The target is an Hpt domain-containing protein from Hyphomicrobiales, and its site poses a mixed chemical problem. Much of the surface is greasy, built from leucine, valine, phenylalanine and alanine side chains on helices, yet a tyrosine, an arginine, a glutamate and an asparagine sit among them. A binder has to cover the greasy part closely without leaving the polar and charged groups unanswered. The binder here is a small helical protein of 63 residues. Structures and outcomes alike are computed, not measured: each effect comes from comparing how favourably a model of the complex rates one interface against another.

Target sequence: MLIHASFGAPELSSRIGDRHLAEEEHMAKNSAPAIPADETAPVDLAHLHRYTLGNAALDKEVLDLFRQTAPGYLDGLRSADESKAWVEAAHALKGSARAIGAWKVGLIAERLERLPGGPAGVEKPGLIEELAAALAVVDRFIAVLPAPD

Starting binder sequence: MEIDERLFERIFRLFQEKRDEKKIEEVLEIYRKNGGNPRRSLAELLLYFPDDYPEVVEQIKKE

Co-folded model of the target and the binder:
């Protein structure tokens, strides 16, 4: 509903039967925006698996904990009125996002961490909205992962 | 034994070897808060110490 998104590209599906096999090595993104339906996932699970040593129960625990705690960091950014609290919240969210492989969330959190003016910065409202949208995507991605038990 | 418990003990020991008293106290509080549950505690360590956790895992892999 809130996400409308990702599909602005009208002729995207016209070339279905060609050259798909050799393009595994080409999974590189062409341009950051406009990729319709980034099916590769908001969370880089291969990264996460490296640090949980392939422990699926730990993967799930980490992802569930991120879902439980990320809203608090977002709320902290919205309510911070001093630079110390602002930087701490942005830094914590950046670190948590990178730990699970949520690279887009980590990038936005880094921009917030370095925002000129911090909690009084002119670009704060726009970046907070970008962060909230990216977090919602990550949350939905985690919510639909198969449960191990 | 449980892989979660072994991993937590190794990570905790490596923090002790670094002698970072503040982080040692934070790890103990995390463990206590989680009722001694190693899996939940590891999840918190991964999320809240993202600069330290990967280093510790890499050291364990070399052992």
């Amino acid at each position: 509903m809130l996400i409308h998104a990702s599909f602005g590209a009208p002729e995207l599906s016209s070339r279905i039967g060609d050259r798909h096999l050799a393009e595994e090595e080409h999974m590189a993104k062409n341009s950051a925006p406009a990729i319709p339906a980034d099916e590769t996932a908001p969370v880089d699970l291969a990264h996460l698996h490296r640090y949980t040593l392939g422990n699926a129960a730990l993967d799930k625990e980490v992802l569930d904990l991120f879902r439980q705690t990320a809203p608090g960091y977002l709320d902290g950014l919205r309510s911070a009125d001093e630079s110390k609290a602002w930087v701490e919240a942005a830094h914590a969210l950046k670190g948590s996002a990178r730990a699970i492989g949520a690279w887009k969330v980590g990038l936005i959190a880094e921009r917030l961490e370095r925002l000129p003016g911090g909690p009084a910065g002119v670009e704060k409202p726009g970046l907070i909205e970008e962060l909230a949208a990216a977090l919602a995507v990550v949350d939905r991605f985690i919510a639909v992962l198969p449960a191990p038990d | 034994m449980e892989i979660d418990e072994r991993l937590f003990e190794r990570i905790f020991r490596l923090f002790q070897e670094k002698r970072d008293e503040k982080k040692i106290e934070e790890v103990l509080e995390i463990y206590r808060k989680n009722g001694g549950n190693p899996r939940r505690s590891l999840a918190e360590l991964l999320l809240y110490f993202p600069d330290d956790y990967p280093e510790v895992v890499e050291q364990i892999k070399k052992e």

In the starting model, the binder's third helix lies along the target's Leu58, Glu61, Val62 and Leu65, while its first and fourth helices reach the target's Tyr51, Leu53 and Asn55. Each mutant below is compared with the working design, meaning the best one so far.

## Ala43Ser

Does binding survive Ala43Ser intact?

Prediction: No, it weakens, and by a large margin. Ala43 sits on the binder's third helix, against the target's Glu61 and Val62. With serine there, the model no longer settles on a reliable placement, so the new contacts can't be read. A likely reason is polarity: serine brings a hydroxyl group to a spot beside greasy Val62. The starting design remains the working design.

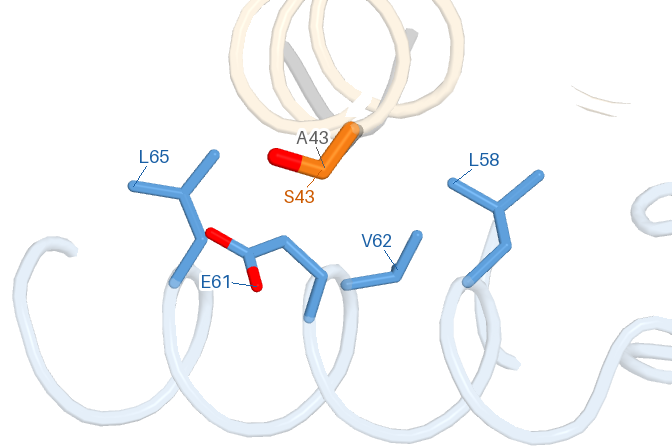
Close-up of Ala43Ser near the target's Leu58, Glu61, Val62 and Leu65, with the old side chain gray, the new one orange and the target's residues blue. The close-ups each come from a single predicted structure, whose polar contacts are dashed; the text goes by what most predictions agree on, which may be fewer bonds.

## Ile3Met/Glu55Lys

Claim: the Ile3Met/Glu55Lys mutant is a better binder than the working design. Agree or disagree?

Prediction: Agree, it binds better. Ile3, on the first helix, only grazes the target's Asn55, whereas Met3 lies against the target's Leu53. Residue 55, on the fourth helix, has no lasting contact before or after. The binder also moves: Leu7 gives up Leu53, while Phe49 and Asp51 reach the target's Leu12 and Arg15. Methionine's long, nonpolar side chain plausibly suits Leu53, but the two mutations come together and their shares are unknown. This mutant becomes the working design.

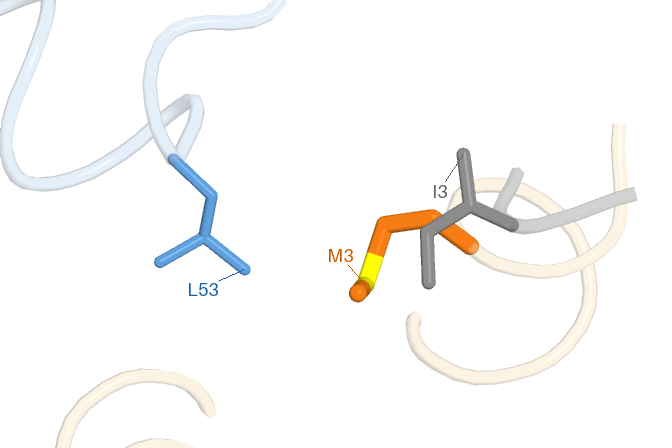
Close-up of Ile3Met beside the target's Leu53.

## Glu29Arg/Val57Leu

Is the Glu29Arg/Val57Leu mutant predicted to bind the target more strongly?

Prediction: No, it appears to bind more weakly. Glu29, on the second helix, is loosely near the target's Met1 and Leu2, and Arg29 has no steady contact. On the fourth helix, Leu57 meets the same target residues as Val57 did, Tyr51 and Leu53. As the binder moves, Phe49 loses Leu12 and Asp51 loses Arg15. Those losses may contribute, but this mutant can't say which mutation matters. The working design stays as it is.

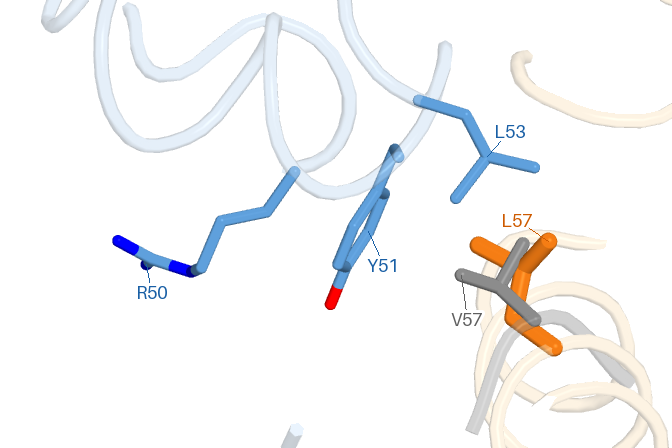
Close-up of Val57Leu near the target's Arg50, Tyr51 and Leu53.

## Arg40Lys/Tyr48Ile

How is the thermodynamic favourability of binding affected by Arg40Lys/Tyr48Ile?

Prediction: It goes up. Both residues are on the third helix. Arg40 pairs its charge with the target's Glu61 and hydrogen-bonds to the target's Gln68; Lys40 keeps only its packing against Glu61. Tyr48 leans on the target's His4, and Ile48 touches nothing steadily. Phe49 and Asp51 again lose Leu12 and Arg15, so those losses alone don't doom a mutant. The contact list shrinks while the predicted binding improves, and the contacts don't explain why. Both mutations carry forward into the working design.

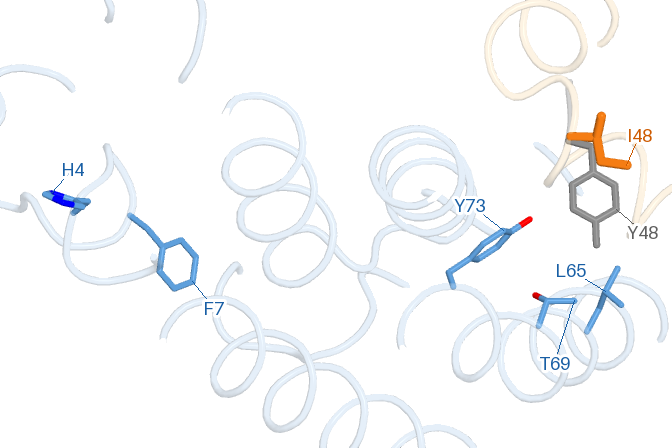
Close-up of Tyr48Ile near the target's His4, Phe7, Leu65, Thr69 and Tyr73.

## Met3Pro/Glu44Leu

Predict the outcome of Met3Pro/Glu44Leu on complex formation with the target.

Prediction: Complex formation is strongly disfavoured. Met3 covers the target's Leu53, and Pro3 has no steady contact. Glu44, on the third helix, lies against the target's Leu65, and so does Leu44. The visible loss is therefore at position 3, where proline is shorter and more rigid than methionine. That is suggestive only, since the mutations aren't separated and the whole binder moves. The working design is unchanged.

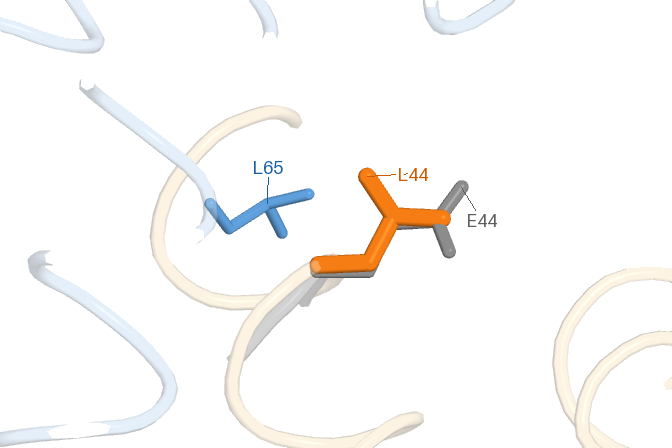
Close-up of Glu44Leu beside the target's Leu65.

## Val57Leu

Tag the Val57Leu mutant with one of: better, worse, tie.

Prediction: Worse, by a wide margin. This mutation now stands alone, so the effect belongs to it. Val57 touches the target's Tyr51 and Leu53, and Leu57 touches the same pair, yet the binder's placement changes. The contact list doesn't show what goes wrong; a fair inference is that leucine's extra bulk fits poorly here. Valine stays in the working design.

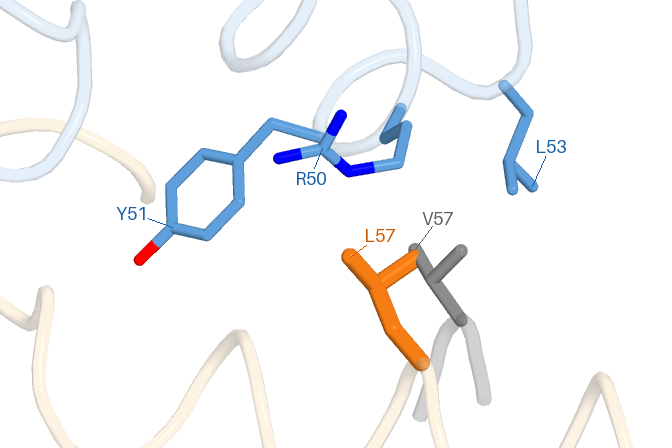
Close-up of Val57Leu, tested alone, near the target's Arg50, Tyr51 and Leu53.

## Asp4Asn/Leu46Ala

Does binding survive Asp4Asn/Leu46Ala intact?

Prediction: No, it weakens greatly. On the first helix, Asn4 keeps the hydrogen bond that Asp4 makes to the target's Asn55. On the third helix, Leu46 covers the target's Val62 and Ala99, while Ala46 leaves both and meets Tyr51 instead, partly through its own backbone. Arg39 gains a salt bridge with the target's Glu61, but Val57 loses Tyr51. Alanine's smaller greasy surface probably costs something, though the effect is shared between two mutations. The working design stands.

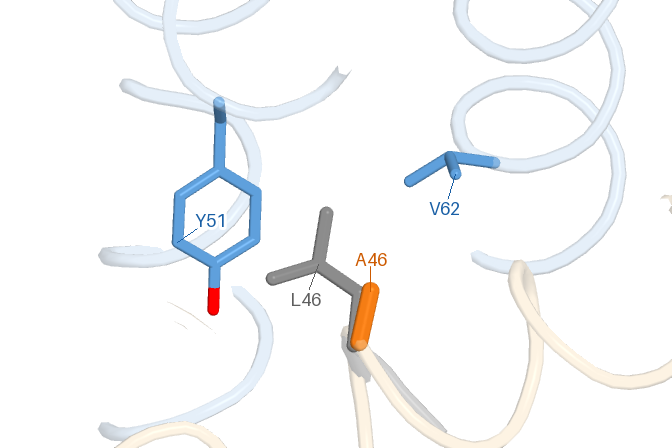
Close-up of Leu46Ala near the target's Tyr51 and Val62.

## Ala43Leu/Glu44Asp

Claim: the Ala43Leu/Glu44Asp mutant is a better binder than the working design. Agree or disagree?

Prediction: Disagree; it binds far worse. Ala43 rests against the target's Glu61 and Val62, and its neighbour Glu44 against Leu65. With both changed, no trustworthy placement emerges, so the fate of these contacts is unknown. Leucine is much larger than alanine and may crowd the helix away from the target, but the aspartate could also contribute. The working design is kept.

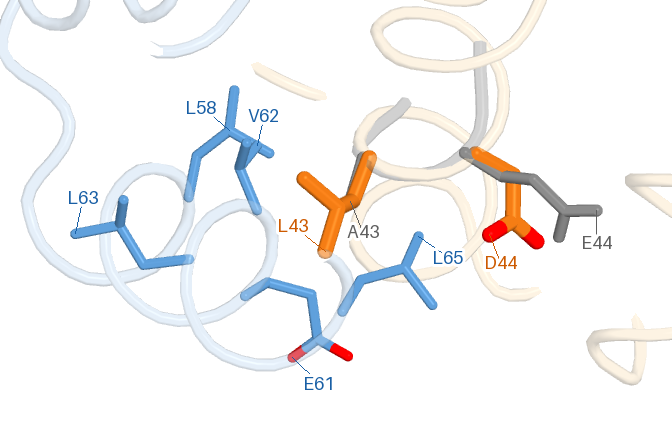
Close-up of Ala43Leu/Glu44Asp near the target's Leu58, Glu61, Val62, Leu63 and Leu65.

## Arg39Tyr/Lys61Gln

Is the Arg39Tyr/Lys61Gln mutant predicted to bind the target more strongly?

Prediction: No, it appears to bind more weakly. Arg39, on the third helix, spans the target's Ala57, Leu58 and Glu61; Tyr39 keeps Ala57, adds Asn55 and loses the other two. Near the end of the fourth helix, Gln61 retains Lys61's hydrogen bond to the backbone of the target's Arg50 and also meets Leu53. Elsewhere, Glu58 gains a hydrogen bond to Tyr51, but Asp4 loses its bond to Asn55 and Leu47 loses Phe66. Tyrosine can't supply arginine's positive charge near Glu61, which may matter. The working design doesn't change.

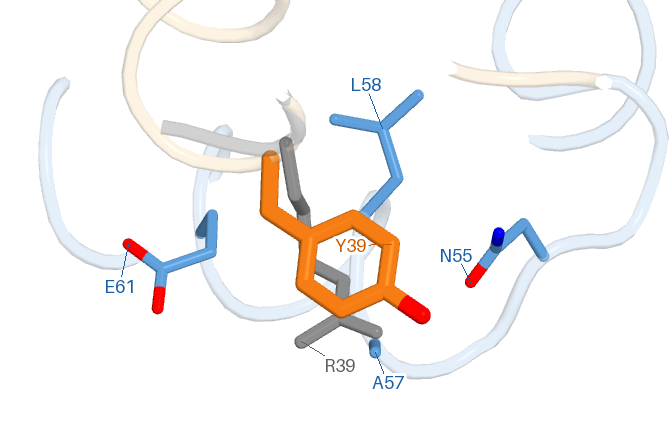
Close-up of Arg39Tyr near the target's Asn55, Ala57, Leu58 and Glu61.

## Arg39Trp/Glu44Tyr

How is the thermodynamic favourability of binding affected by Arg39Trp/Glu44Tyr?

Prediction: It goes down. Trp39 keeps the target's Leu58 and adds Asn55, but gives up Ala57 and Glu61. Tyr44 still meets Leu65, as Glu44 does. Glu58 gains a hydrogen bond to Tyr51, while Asp4 loses its bond to Asn55 and Val57 loses Leu53. As with tyrosine, an uncharged aromatic ring can't replace arginine's charge near Glu61; how much of the drop that explains is open. The working design holds.

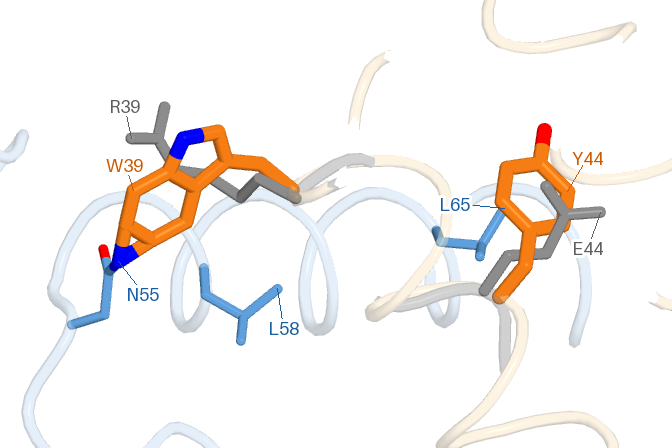
Close-up of Arg39Trp/Glu44Tyr near the target's Asn55, Leu58 and Leu65.

## Lys61Leu

Predict the outcome of Lys61Leu on complex formation with the target.

Prediction: Complex formation is favoured. Lys61 hydrogen-bonds to the backbone of the target's Arg50. Leu61 gives that up and lies against Arg50 and Leu53 instead, while Glu58, nearby on the same helix, gains a hydrogen bond to Tyr51. The likely reason is that a nonpolar side chain suits greasy Leu53 better than a charged one. As a lone mutation, it earns the credit, and it joins the working design.

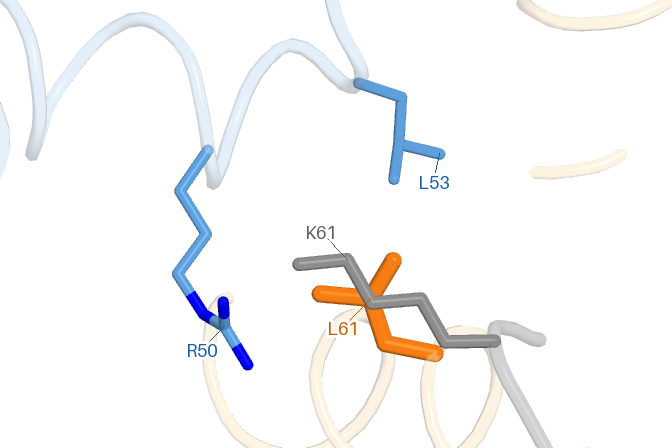
Close-up of Lys61Leu near the target's Arg50 and Leu53.

## Ala43Val

Tag the Ala43Val mutant with one of: better, worse, tie.

Prediction: Worse, and by a lot. Val43 keeps the target's Glu61 and Val62 and even adds Leu65. Its neighbours pay: Arg39 loses Leu58, Lys40 loses Glu61, and Leu47 trades Phe66 for Val62. Valine's added bulk probably pushes the helix out of its best fit, so a gain at one residue costs several others. Alanine remains in the working design.

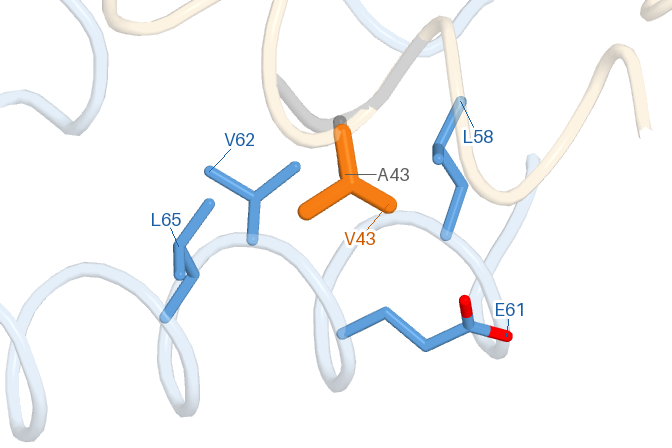
Close-up of Ala43Val near the target's Leu58, Glu61, Val62 and Leu65.

## Ala43Val/Val57Leu

Does binding survive Ala43Val/Val57Leu intact?

Prediction: No, it weakens severely. Ala43 and Val57 touch the target from different helices, at Glu61 and Val62 and at Tyr51 and Leu53. Enlarging both leaves no dependable placement to inspect. Each mutation is also predicted to be harmful alone, although Val57Leu was tested so before Leu61 was present. Extra bulk at two close-fitting spots is the natural inference. The working design is retained.

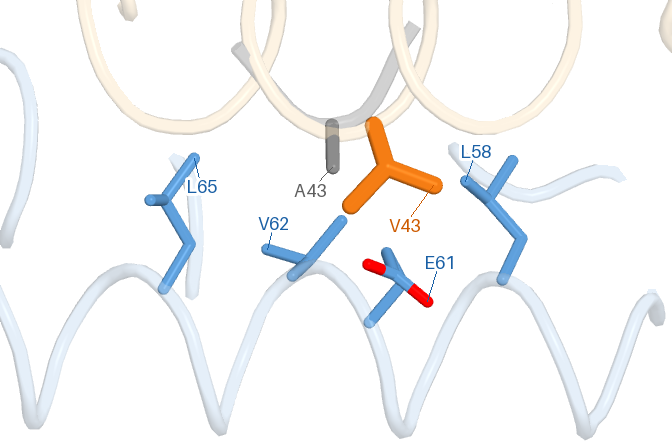
Close-up of Ala43Val, from the double mutant, near the target's Leu58, Glu61, Val62 and Leu65.

## Glu2Lys

Claim: the Glu2Lys mutant is a better binder than the working design. Agree or disagree?

Prediction: Disagree; it's about equal. Residue 2 begins the first helix and has no steady contact with the target as either glutamate or lysine. The binder's placement moves somewhat, but reversing a charge away from the interface plausibly has little to act on. With no gain, the mutation isn't carried forward.

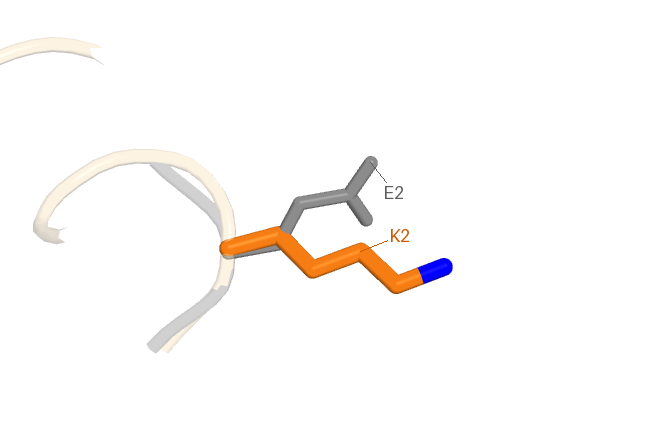
Close-up of Glu2Lys, with no target residue close enough to be drawn.

## Lys22Glu/Ala43Val

Is the Lys22Glu/Ala43Val mutant predicted to bind the target more strongly?

Prediction: No, it appears to bind far more weakly. Residue 22, on the second helix, lacks steady target contact before and after. Val43 again adds Leu65 to Glu61 and Val62, and Leu47 gains Val62, but Arg39 loses Ala57 and Leu58, and Lys40 loses Glu61. The pattern resembles Ala43Val alone, which fits valine being too bulky here; any part played by Glu22 is unresolved. The working design stays put.

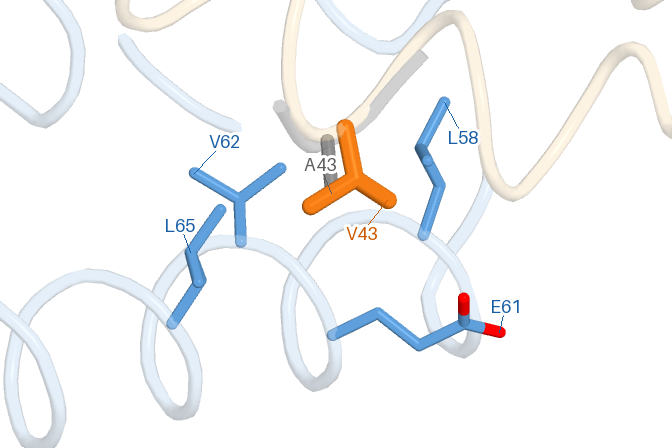
Close-up of Ala43Val, alongside Lys22Glu, near the target's Leu58, Glu61, Val62 and Leu65.

## Glu9Arg/Val57Leu

How is the thermodynamic favourability of binding affected by Glu9Arg/Val57Leu?

Prediction: It goes down sharply. Residue 9, on the first helix, has no steady target contact in either form. Leu57 keeps Tyr51 and Leu53, but around it Glu58 loses its salt bridge with the target's Arg50 and its hydrogen bond to Tyr51, and Met3 loses Leu53. Leu47's new contact with Val62 doesn't compensate. Leucine's size may again disturb the fit, with arginine's share unknown. The working design is untouched.

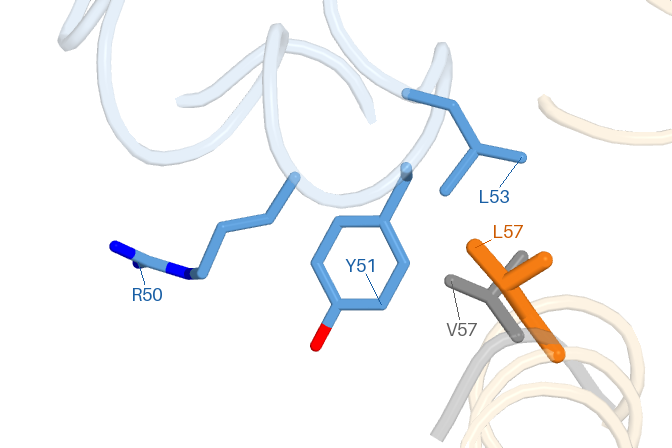
Close-up of Val57Leu, alongside Glu9Arg, near the target's Arg50, Tyr51 and Leu53.

## Glu9Lys/Val57Leu

Predict the outcome of Glu9Lys/Val57Leu on complex formation with the target.

Prediction: Complex formation is strongly disfavoured. Lys9, like Glu9, makes no steady target contact, and Leu57 still meets Tyr51 and Leu53. Glu58 loses everything it had: the salt bridge with Arg50, and both the hydrogen bond to and the packing against Tyr51. Leu47 gains Val62. Bulk at position 57 is once more the simplest inference, though lysine's part isn't isolated. The working design carries through unchanged.

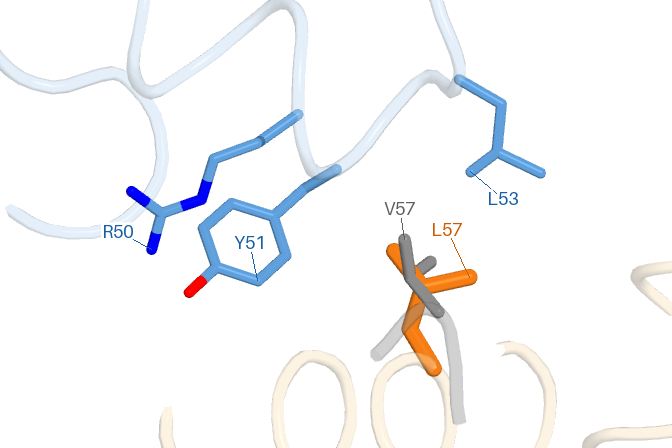
Close-up of Val57Leu, alongside Glu9Lys, near the target's Arg50, Tyr51 and Leu53.

## What this target wants

The best design overall is the starting binder with Ile3Met, Arg40Lys, Tyr48Ile, Glu55Lys and Lys61Leu, and it is predicted to bind far better than the start.

Final binder sequence: MEMDERLFERIFRLFQEKRDEKKIEEVLEIYRKNGGNPRKSLAELLLIFPDDYPKVVEQILKE

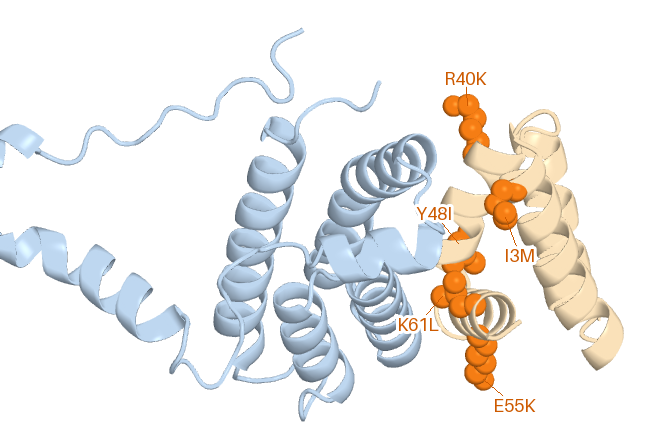
The whole final complex, with the target pale blue, the binder pale orange and the side chains that differ from the start shown as orange spheres.

The predictions favor a close, mostly greasy fit with charges placed around it. On the third helix, position 43 wants alanine: serine and valine each fail alone, and leucine fails alongside a second mutation. Leu46 and Leu47 cover the greasy patch around Val62, Ala99, Leu65 and Phe66, and trimming Leu46 looks risky, though it was only tried with Asp4Asn.

On the fourth helix, position 57 wants valine, since leucine loses alone and in every combination. Position 61 favors leucine, against Leu53 and Arg50. Glu58 is worth protecting, because it answers both Arg50 and Tyr51.

Other lessons are softer. Arg39 and Glu44 look best kept, but their replacements always came in pairs. Methionine at position 3 and the lysine and isoleucine at 40 and 48 arrived in winning pairs, so their separate worth is unknown. Position 2 seems indifferent to charge. Above all, avoid adding bulk where the helices already sit close: an extra contact at one residue can cost its neighbours more.